# Antibody Fv variants against Arthrobacter acylphosphatase

Target, acylphosphatase from Arthrobacter: MNSPQSPSGSARDQIRVTARVSGLVQGVGFRYRVMRQALKLGLTGTVINQADGSVAITAEGLPSALDGLMEWVRSPSAPGAVENVEERHSPATGEFNGFDAG

Starting Fv: VH: EVQLVESGGGLVQPGGSLRLSCAASGFTFSRHLMNWVRQAPGKGLEWVGEILNNGSGSTTHYAESVKGRFTISRDDSKNSLYLQMNSLKTEDTAVYYCARFPVLPPYASNPLDNEDPWGQGTTVTVSS VL: DIVMTQTPLSLSVTPGQPASISCKSSQSLKSSKYSTYLNWVLQKPGQSPQRLIYEVSYRASGVPDRFSGSGSGTDFTLKISRVEAEDVGVYYCMQDLNTDTFGQGTKLEIK

This is the structural model for those sequences.
Amino acid sequence: MNSPQSPSGSARDQIRVTARVSGLVQGVGFRYRVMRQALKLGLTGTVINQADGSVAITAEGLPSALDGLMEWVRSPSAPGAVENVEERHSPATGEFNGFDAG
Amino acid sequence: EVQLVESGGGLVQPGGSLRLSCAASGFTFSRHLMNWVRQAPGKGLEWVGEILNNGSGSTTHYAESVKGRFTISRDDSKNSLYLQMNSLKTEDTAVYYCARFPVLPPYASNPLDNEDPWGQGTTVTVSS
Amino acid sequence: DIVMTQTPLSLSVTPGQPASISCKSSQSLKSSKYSTYLNWVLQKPGQSPQRLIYEVSYRASGVPDRFSGSGSGTDFTLKISRVEAEDVGVYYCMQDLNTDTFGQGTKLEIK
Repeated sequence: MNSPQSPSGSARDQIRVTARVSGLVQGVGFRYRVMRQALKLGLTGTVINQADGSVAITAEGLPSALDGLMEWVRSPSAPGAVENVEERHSPATGEFNGFDAG
Repeated sequence: EVQLVESGGGLVQPGGSLRLSCAASGFTFSRHLMNWVRQAPGKGLEWVGEILNNGSGSTTHYAESVKGRFTISRDDSKNSLYLQMNSLKTEDTAVYYCARFPVLPPYASNPLDNEDPWGQGTTVTVSS
Repeated sequence: DIVMTQTPLSLSVTPGQPASISCKSSQSLKSSKYSTYLNWVLQKPGQSPQRLIYEVSYRASGVPDRFSGSGSGTDFTLKISRVEAEDVGVYYCMQDLNTDTFGQGTKLEIK
């Protein structure tokens, strides 16, 4: 659900996670699985392959939903082999209308 | 409020084709992962496949039993989901349901997003 | 593929008595401390399926509180504290962690 529409908790409670995921994470279904998880958690944002083989995730929503996504990314349930996750938190901008892959 | 209505079922011979449709209303269709699920006569529920949007198009995933023969598509401007079924076999005989994945209750911003709408189903019979 | 196994496959219950249905998954359905992807679906006679329970224990809108779900990881239970005539149907557990997979179904009848 987009942040302009009355999300659970309210738009002011939303944050953004920006993450770079490294390891064997391209060509293994990782982006598809991130999108599926994000939609179930009511998150908006993007998951984009990077030229260096990593994957960039930008996700907005409730803090607990974002914690759930990032815990899943670090878990054995994530496809491929995640080696490192760098993440930053910032206020949500509300700019995303869904969750997209690139 | 939230509705899914399937159509396009019928009687078809083995090797034939059918296209099923699912008309959606009462929610922002473009933001939801959509599914096809089927039920053979006297049997349990079987997932057929799913489709989600990915910025520039859509991504699909299929059960092994239908991969290569069935194609899921969507037209968000018409709030419509489709199932193209080719090379039909008698074991494809079933009631076909479209269904939306709800957002999990703790995270749903809109109460209608945590509803579990299924259509009424459309019957496909593959028989000589 | 994640295999979902239900027991029993059939129950016959006197009205007012409790019922319990077990479901096991071949893999853990827990993806985080906040999310376990186990659902319960009911199909009443002649009707479309309806989801009763999300996330192990969350009741869908309109589902009476006599339905409760519990469990962890790979072992899950649906309980009906007092069965009513309207509860007749087939109950499926379903995982949606990796695609969707249904259990075989448990037919609930009134005796």

The site centers on a target helix carrying Y32, M35, R36, L39 and K40. Target R36 forms salt bridges with VH E50 and VL D100, and target K40 forms one with VL D96. Around them, CDR-H1 reaches the target loop at N97, CDR-H3 lies against target L41, S64 and A65, and CDR-L1 meets target E71 and W72.

Numbering is sequential along each chain, with binder residues marked VH or VL. Each variant is made from the template, the best design so far. All structures and binding changes here are computational predictions, not experimental observations.

## CDR-H2 and CDR-H3 at the central helix

VH E50Y with VH S109N is expected to reduce affinity sharply. In the template, VH E50 pairs with target R36 and hydrogen bonds to target Y32, while VH S109 only grazes target S6 and S8. The variant cannot be placed reliably, so its contacts are unknown. Losing the salt bridge is a plausible cause, but the two mutations are not separated.

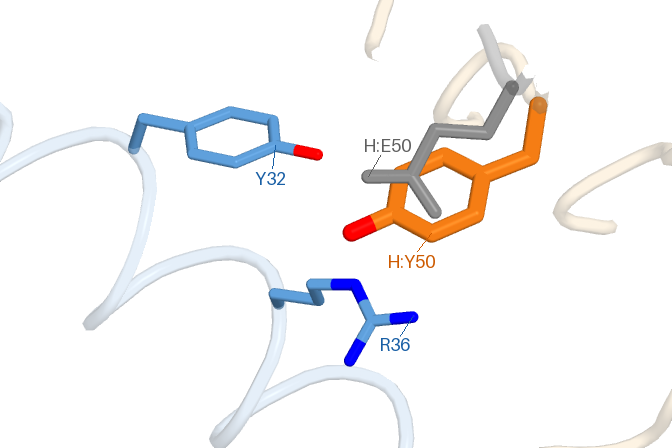
VH E50Y, overlaid on the template's pose beside target Y32 and R36, with the old side chain gray, the new one orange and target residues blue. In every panel, a dashed line is a polar contact in that particular model; the text counts only contacts that most of the models share.

VH F101Y, in CDR-H3, is predicted to be neutral. The phenylalanine rests against target K40, whereas the tyrosine hydrogen bonds to target R36. VL S31 and VL N98 lose their packing with target W72 and R33, which may offset the new bond. The template is unchanged.

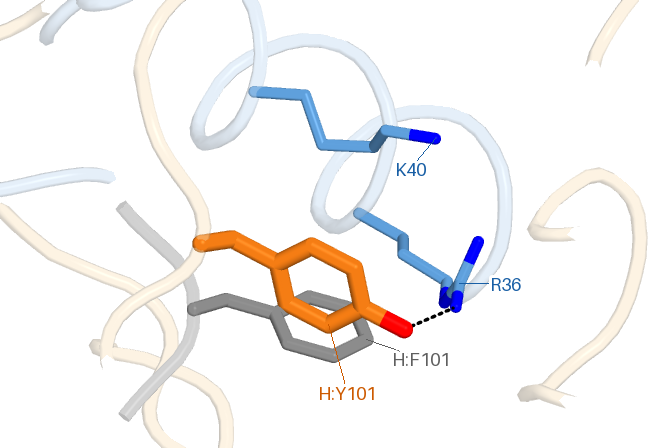
VH F101Y with target R36 and K40.

With VH F101T, predicted affinity is much higher. Threonine keeps the contact with target K40, and VH N54 gains a backbone hydrogen bond to target A101. A small side chain may let the heavy-chain loops settle more easily than either aromatic ring does. This variant becomes the template.

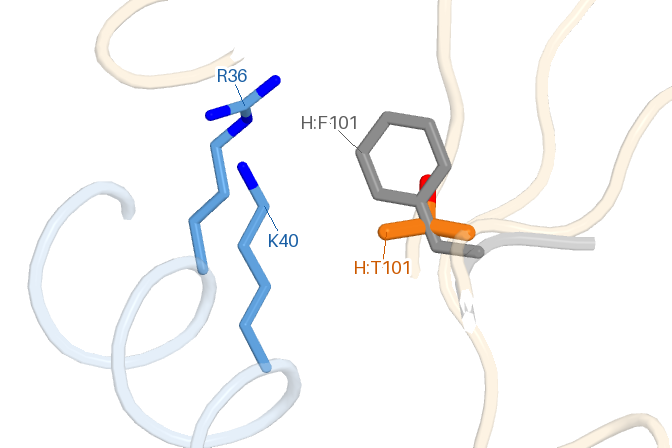
VH F101T with target R36 and K40.

## CDR-H2 and CDR-L3

VH N53W is predicted to be strongly deleterious. Both side chains make only glancing contact with target M35 and F99, but neighboring VH N54 loses its backbone bond to target A101. The indole appears to disturb CDR-H2 without adding useful packing.

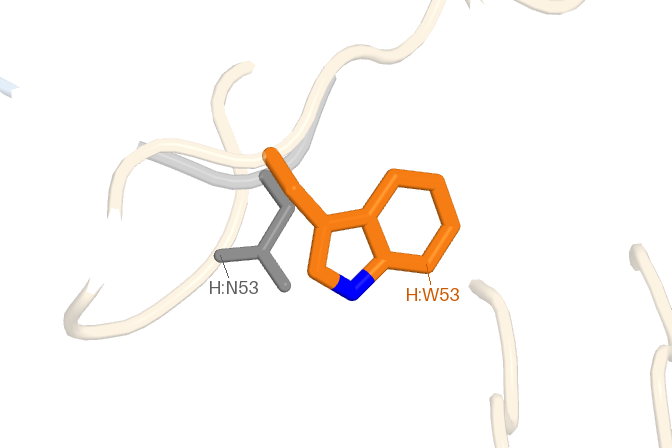
VH N53W, with no target residue close enough to be drawn.

Predicted affinity is lower for VH T59L combined with VL T99D. The leucine keeps threonine's contact with target Y32 and adds target M35, but VL D99 lacks the backbone hydrogen bond that VL T99 makes to target R36. The bonds from VL L97 to target R33 and from VH N54 to target A101 also go. Together these losses seem to outweigh the extra hydrophobic contact.

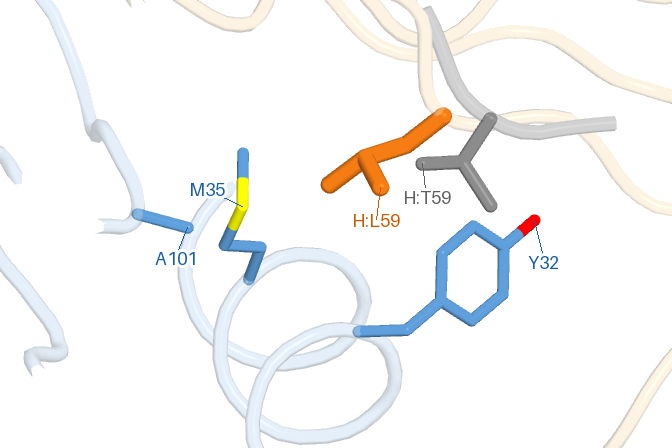
VH T59L with target Y32, M35 and A101.

VL L97W is expected to reduce affinity greatly. The leucine uses its backbone to hydrogen bond with target R33 and R36. Tryptophan instead lies against target W72 and bonds to target S77, while CDR-H2 loses contacts with target Y32, M35 and A101. Accommodating the large ring may shift the Fv away from its hold on the central helix.

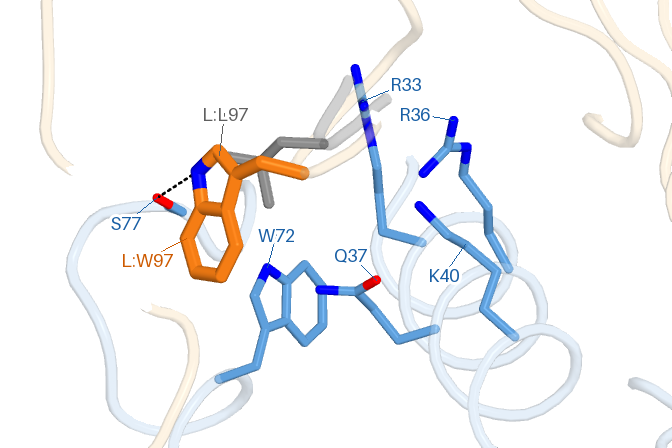
VL L97W among target R33, R36, Q37, K40, W72 and S77.

## CDR-L1 and the heavy-chain loops

The pair VH P106R and VL Y37Q is expected to enhance affinity. VH P106 only brushes target L62, while the arginine makes a backbone hydrogen bond to target S64, so release from proline's constraints may matter more than charge. VL Y37 contacts target Q37 and K40, and its replacement hydrogen bonds to target K40.

Elsewhere, VH V103 and VH S109 gain packing with target L41 and L62, and VH N53 bonds to the backbone of target F99, although VH N54 and VH T59 lose contacts. Neither mutation can be credited alone, and both enter the template.

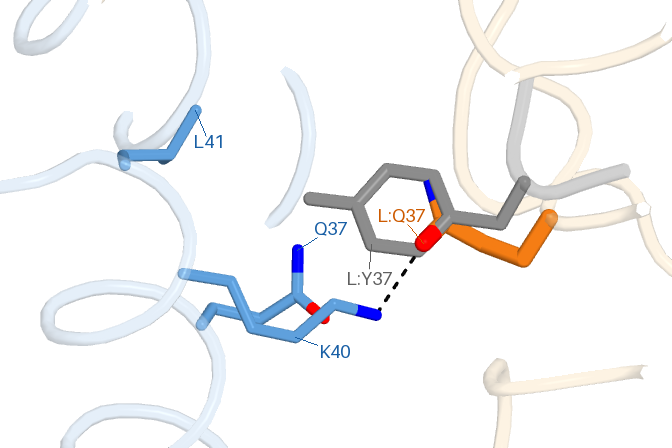
VL Y37Q with target Q37, K40 and L41.

VL S35D is predicted to be deleterious. The serine has no consistent target contact, and the aspartate brings a charge to the edge of hydrophobic target L41. Despite gains in CDR-H1 and CDR-H2, VH V103 loses its packing with that leucine, and the backbone bonds from VH R106 to target S64 and from VL K30 to target S77 disappear. A carboxylate may be poorly suited to this nonpolar patch.

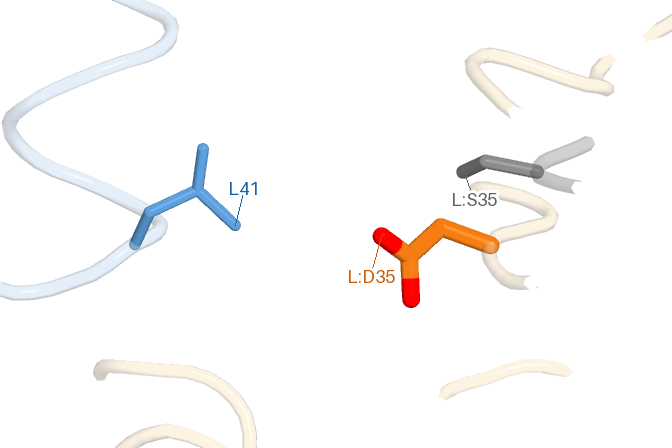
VL S35D beside target L41.

Predicted affinity is higher when VH L52V and VL K30H are made together. Valine touches the same target residues as leucine: Y32, M35, R36 and L39. The histidine gives up lysine's backbone bond to target S77, while VH L33 gains packing with target K40 and VH E50 with target Y32. The shorter valine may let the helix sit closer, though its effect is not isolated. Both mutations are carried forward.

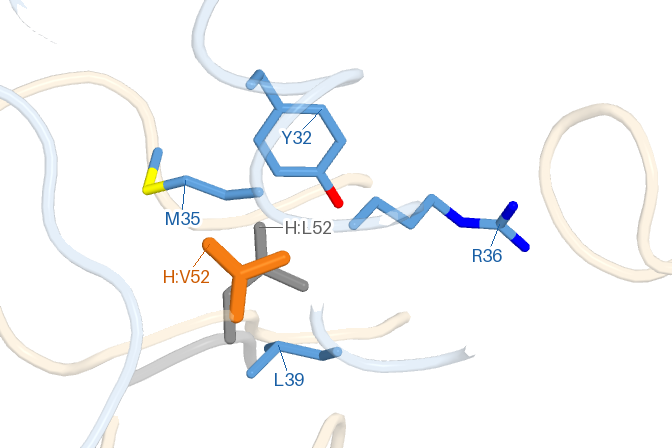
VH L52V with target Y32, M35, R36 and L39.

## CDR-H1 and its neighbors

VH R31N with VH S109G is expected to reduce affinity. VH R31 lies along target T44 and bonds to the backbone of target F96, whereas asparagine bonds to the backbone of target G98. Glycine removes the serine's hydrogen bond to target Q14 and its contact with target L62, and nearby VH V103 and VH R106 also lose their hold. Shortening either side chain could be responsible, and new contacts on the central helix do not appear to compensate.

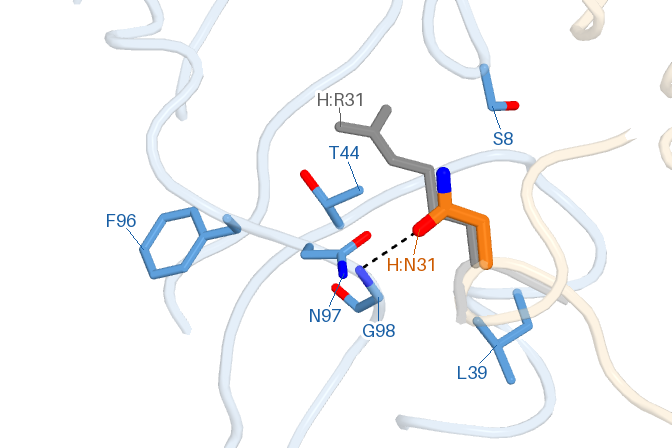
VH R31N with nearby target residues, including T44, F96, N97 and G98.

For VH L33E, predicted affinity is much lower. The leucine sits against target L39 and K40, while glutamate turns to target R36 and forms a salt bridge. Some contacts appear elsewhere, but VH S30 and VH R31 lose theirs with target N97, T44 and F96. Target R36 already has acidic partners, so another probably adds too little to repay the lost nonpolar packing and CDR-H1 bonds.

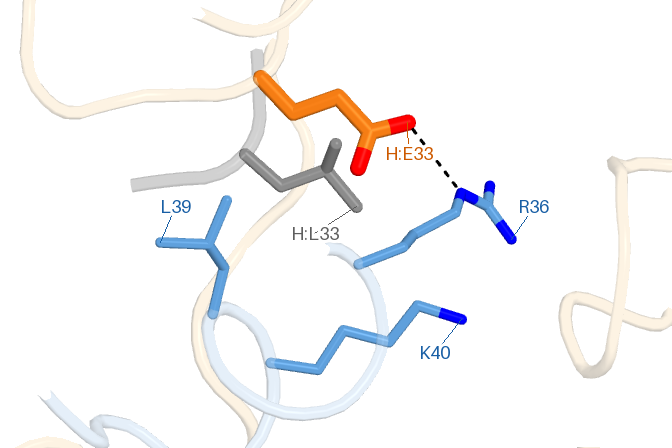
VH L33E with target R36, L39 and K40.

Combining VH S30Y and VH N53Y is predicted to be highly deleterious. The serine and asparagine hydrogen bond to the target backbone at N97 and F99, respectively, and the tyrosines merely skim that region. VH R31 also loses its contacts, and VH L33 leaves target L39. Short polar groups seem to fit this stretch of backbone better than rings do.

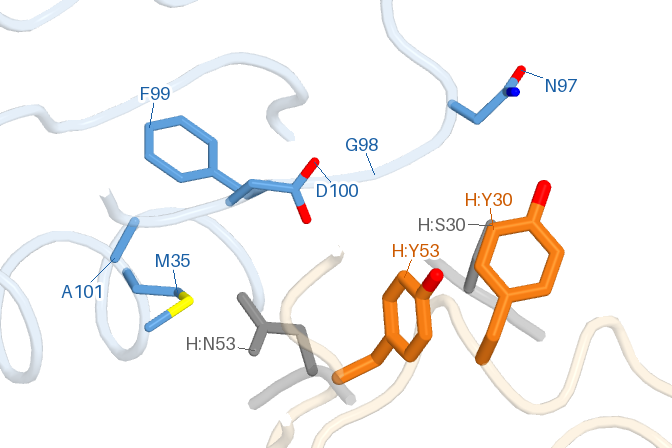
VH S30Y and VH N53Y with target M35 and the stretch from N97 to A101.

## The CDR-L1 rim and the heavy-chain core

VL Y34T is expected to leave affinity about the same. Either residue makes only marginal contact with target E71, which suggests that the ring contributes little in this template. The tyrosine stays.

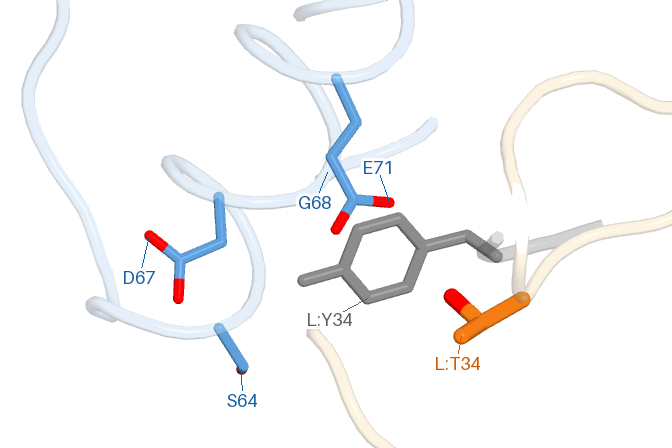
VL Y34T with target S64, D67, G68 and E71.

VH V52I plus VH R106S gives a much lower predicted affinity. Isoleucine meets the same helix residues as valine, but serine loses the backbone bond to target S64, and VH S30 and VH R31 disengage from the target loop. Leucine, valine and isoleucine all reach the same partners from VH position 52, so those contacts do not explain the drop. The losses in CDR-H3 and CDR-H1 may, though either mutation could underlie them.

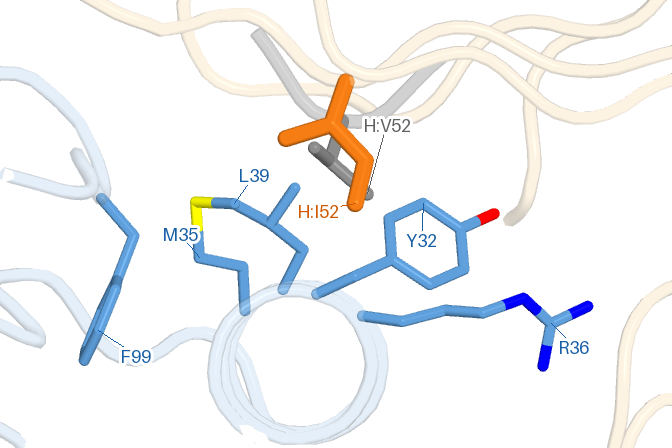
VH V52I with target Y32, M35, R36, L39 and F99.

VH L33M together with VL Y34W is expected to reduce affinity substantially. Methionine contacts target R36 in place of L39 and K40, and tryptophan turns a marginal contact with target E71 into a hydrogen bond. Alongside gains elsewhere, VH V103, VH R106 and VL Q37 lose their contacts with target L41, S64 and K40. The move toward target R36 echoes VH L33E and hints that leucine fits best, but the tryptophan may share the cost.

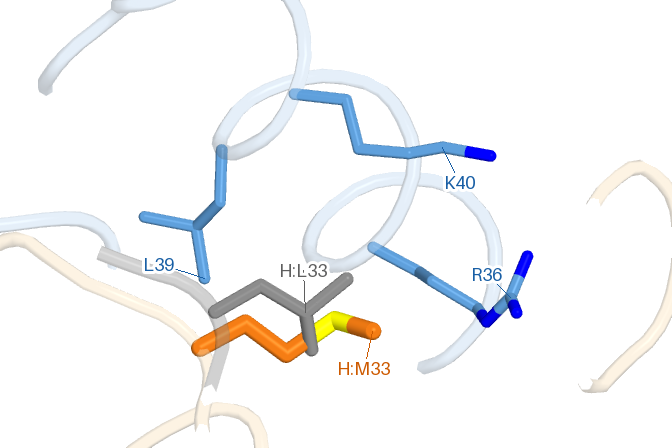
VH L33M with target R36, L39 and K40.

## The whole interface

The best design overall carries VH L52V, F101T and P106R, with VL K30H and Y37Q. Its predicted affinity is much higher than that of the starting Fv, and its interface is modelled with confidence.

Final Fv: VH: EVQLVESGGGLVQPGGSLRLSCAASGFTFSRHLMNWVRQAPGKGLEWVGEIVNNGSGSTTHYAESVKGRFTISRDDSKNSLYLQMNSLKTEDTAVYYCARTPVLPRYASNPLDNEDPWGQGTTVTVSS VL: DIVMTQTPLSLSVTPGQPASISCKSSQSLHSSKYSTQLNWVLQKPGQSPQRLIYEVSYRASGVPDRFSGSGSGTDFTLKISRVEAEDVGVYYCMQDLNTDTFGQGTKLEIK

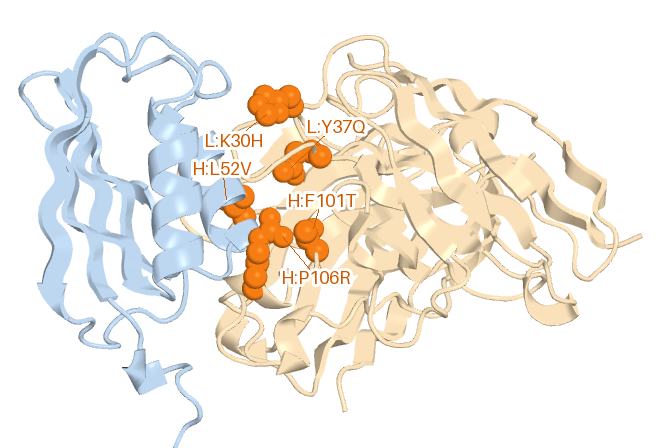
The final complex, with the target pale blue, the binder pale orange and side chains that differ from the start shown as orange spheres.

The predictions favor a binder that meets the basic residues of the central helix with acids: VH E50 and VL D100 for target R36, and VL D96 for target K40, supported by a hydrogen bond from VL Q37. Backbone bonds from VL L97 and VL T99 to target R33 and R36 complete this polar core. Beside it, the favored side chains are aliphatic, with leucine at VH 33 and valine at VH 52. At VH 101, threonine is strongly preferred to phenylalanine or tyrosine, the only predicted gain traced to a single mutation.

At the edges, the models favor short polar residues at VH 30 and VH 53, and arginine at VH 31, all bonding to the target backbone between F96 and F99. They also favor a CDR-H3 that holds VH V103, R106, Y107 and S109 against the patch around target L41, L62 and S64. VL 34 tolerates a smaller residue.

The changes to avoid, by these predictions, are large aromatics at VH 53 and VL 97, added acids at VH 33 and VL 35, and probably loss of the acid at VH 50. A new salt bridge or hydrogen bond often accompanies lower predicted affinity here, so each should be weighed against the contacts lost across the other loops.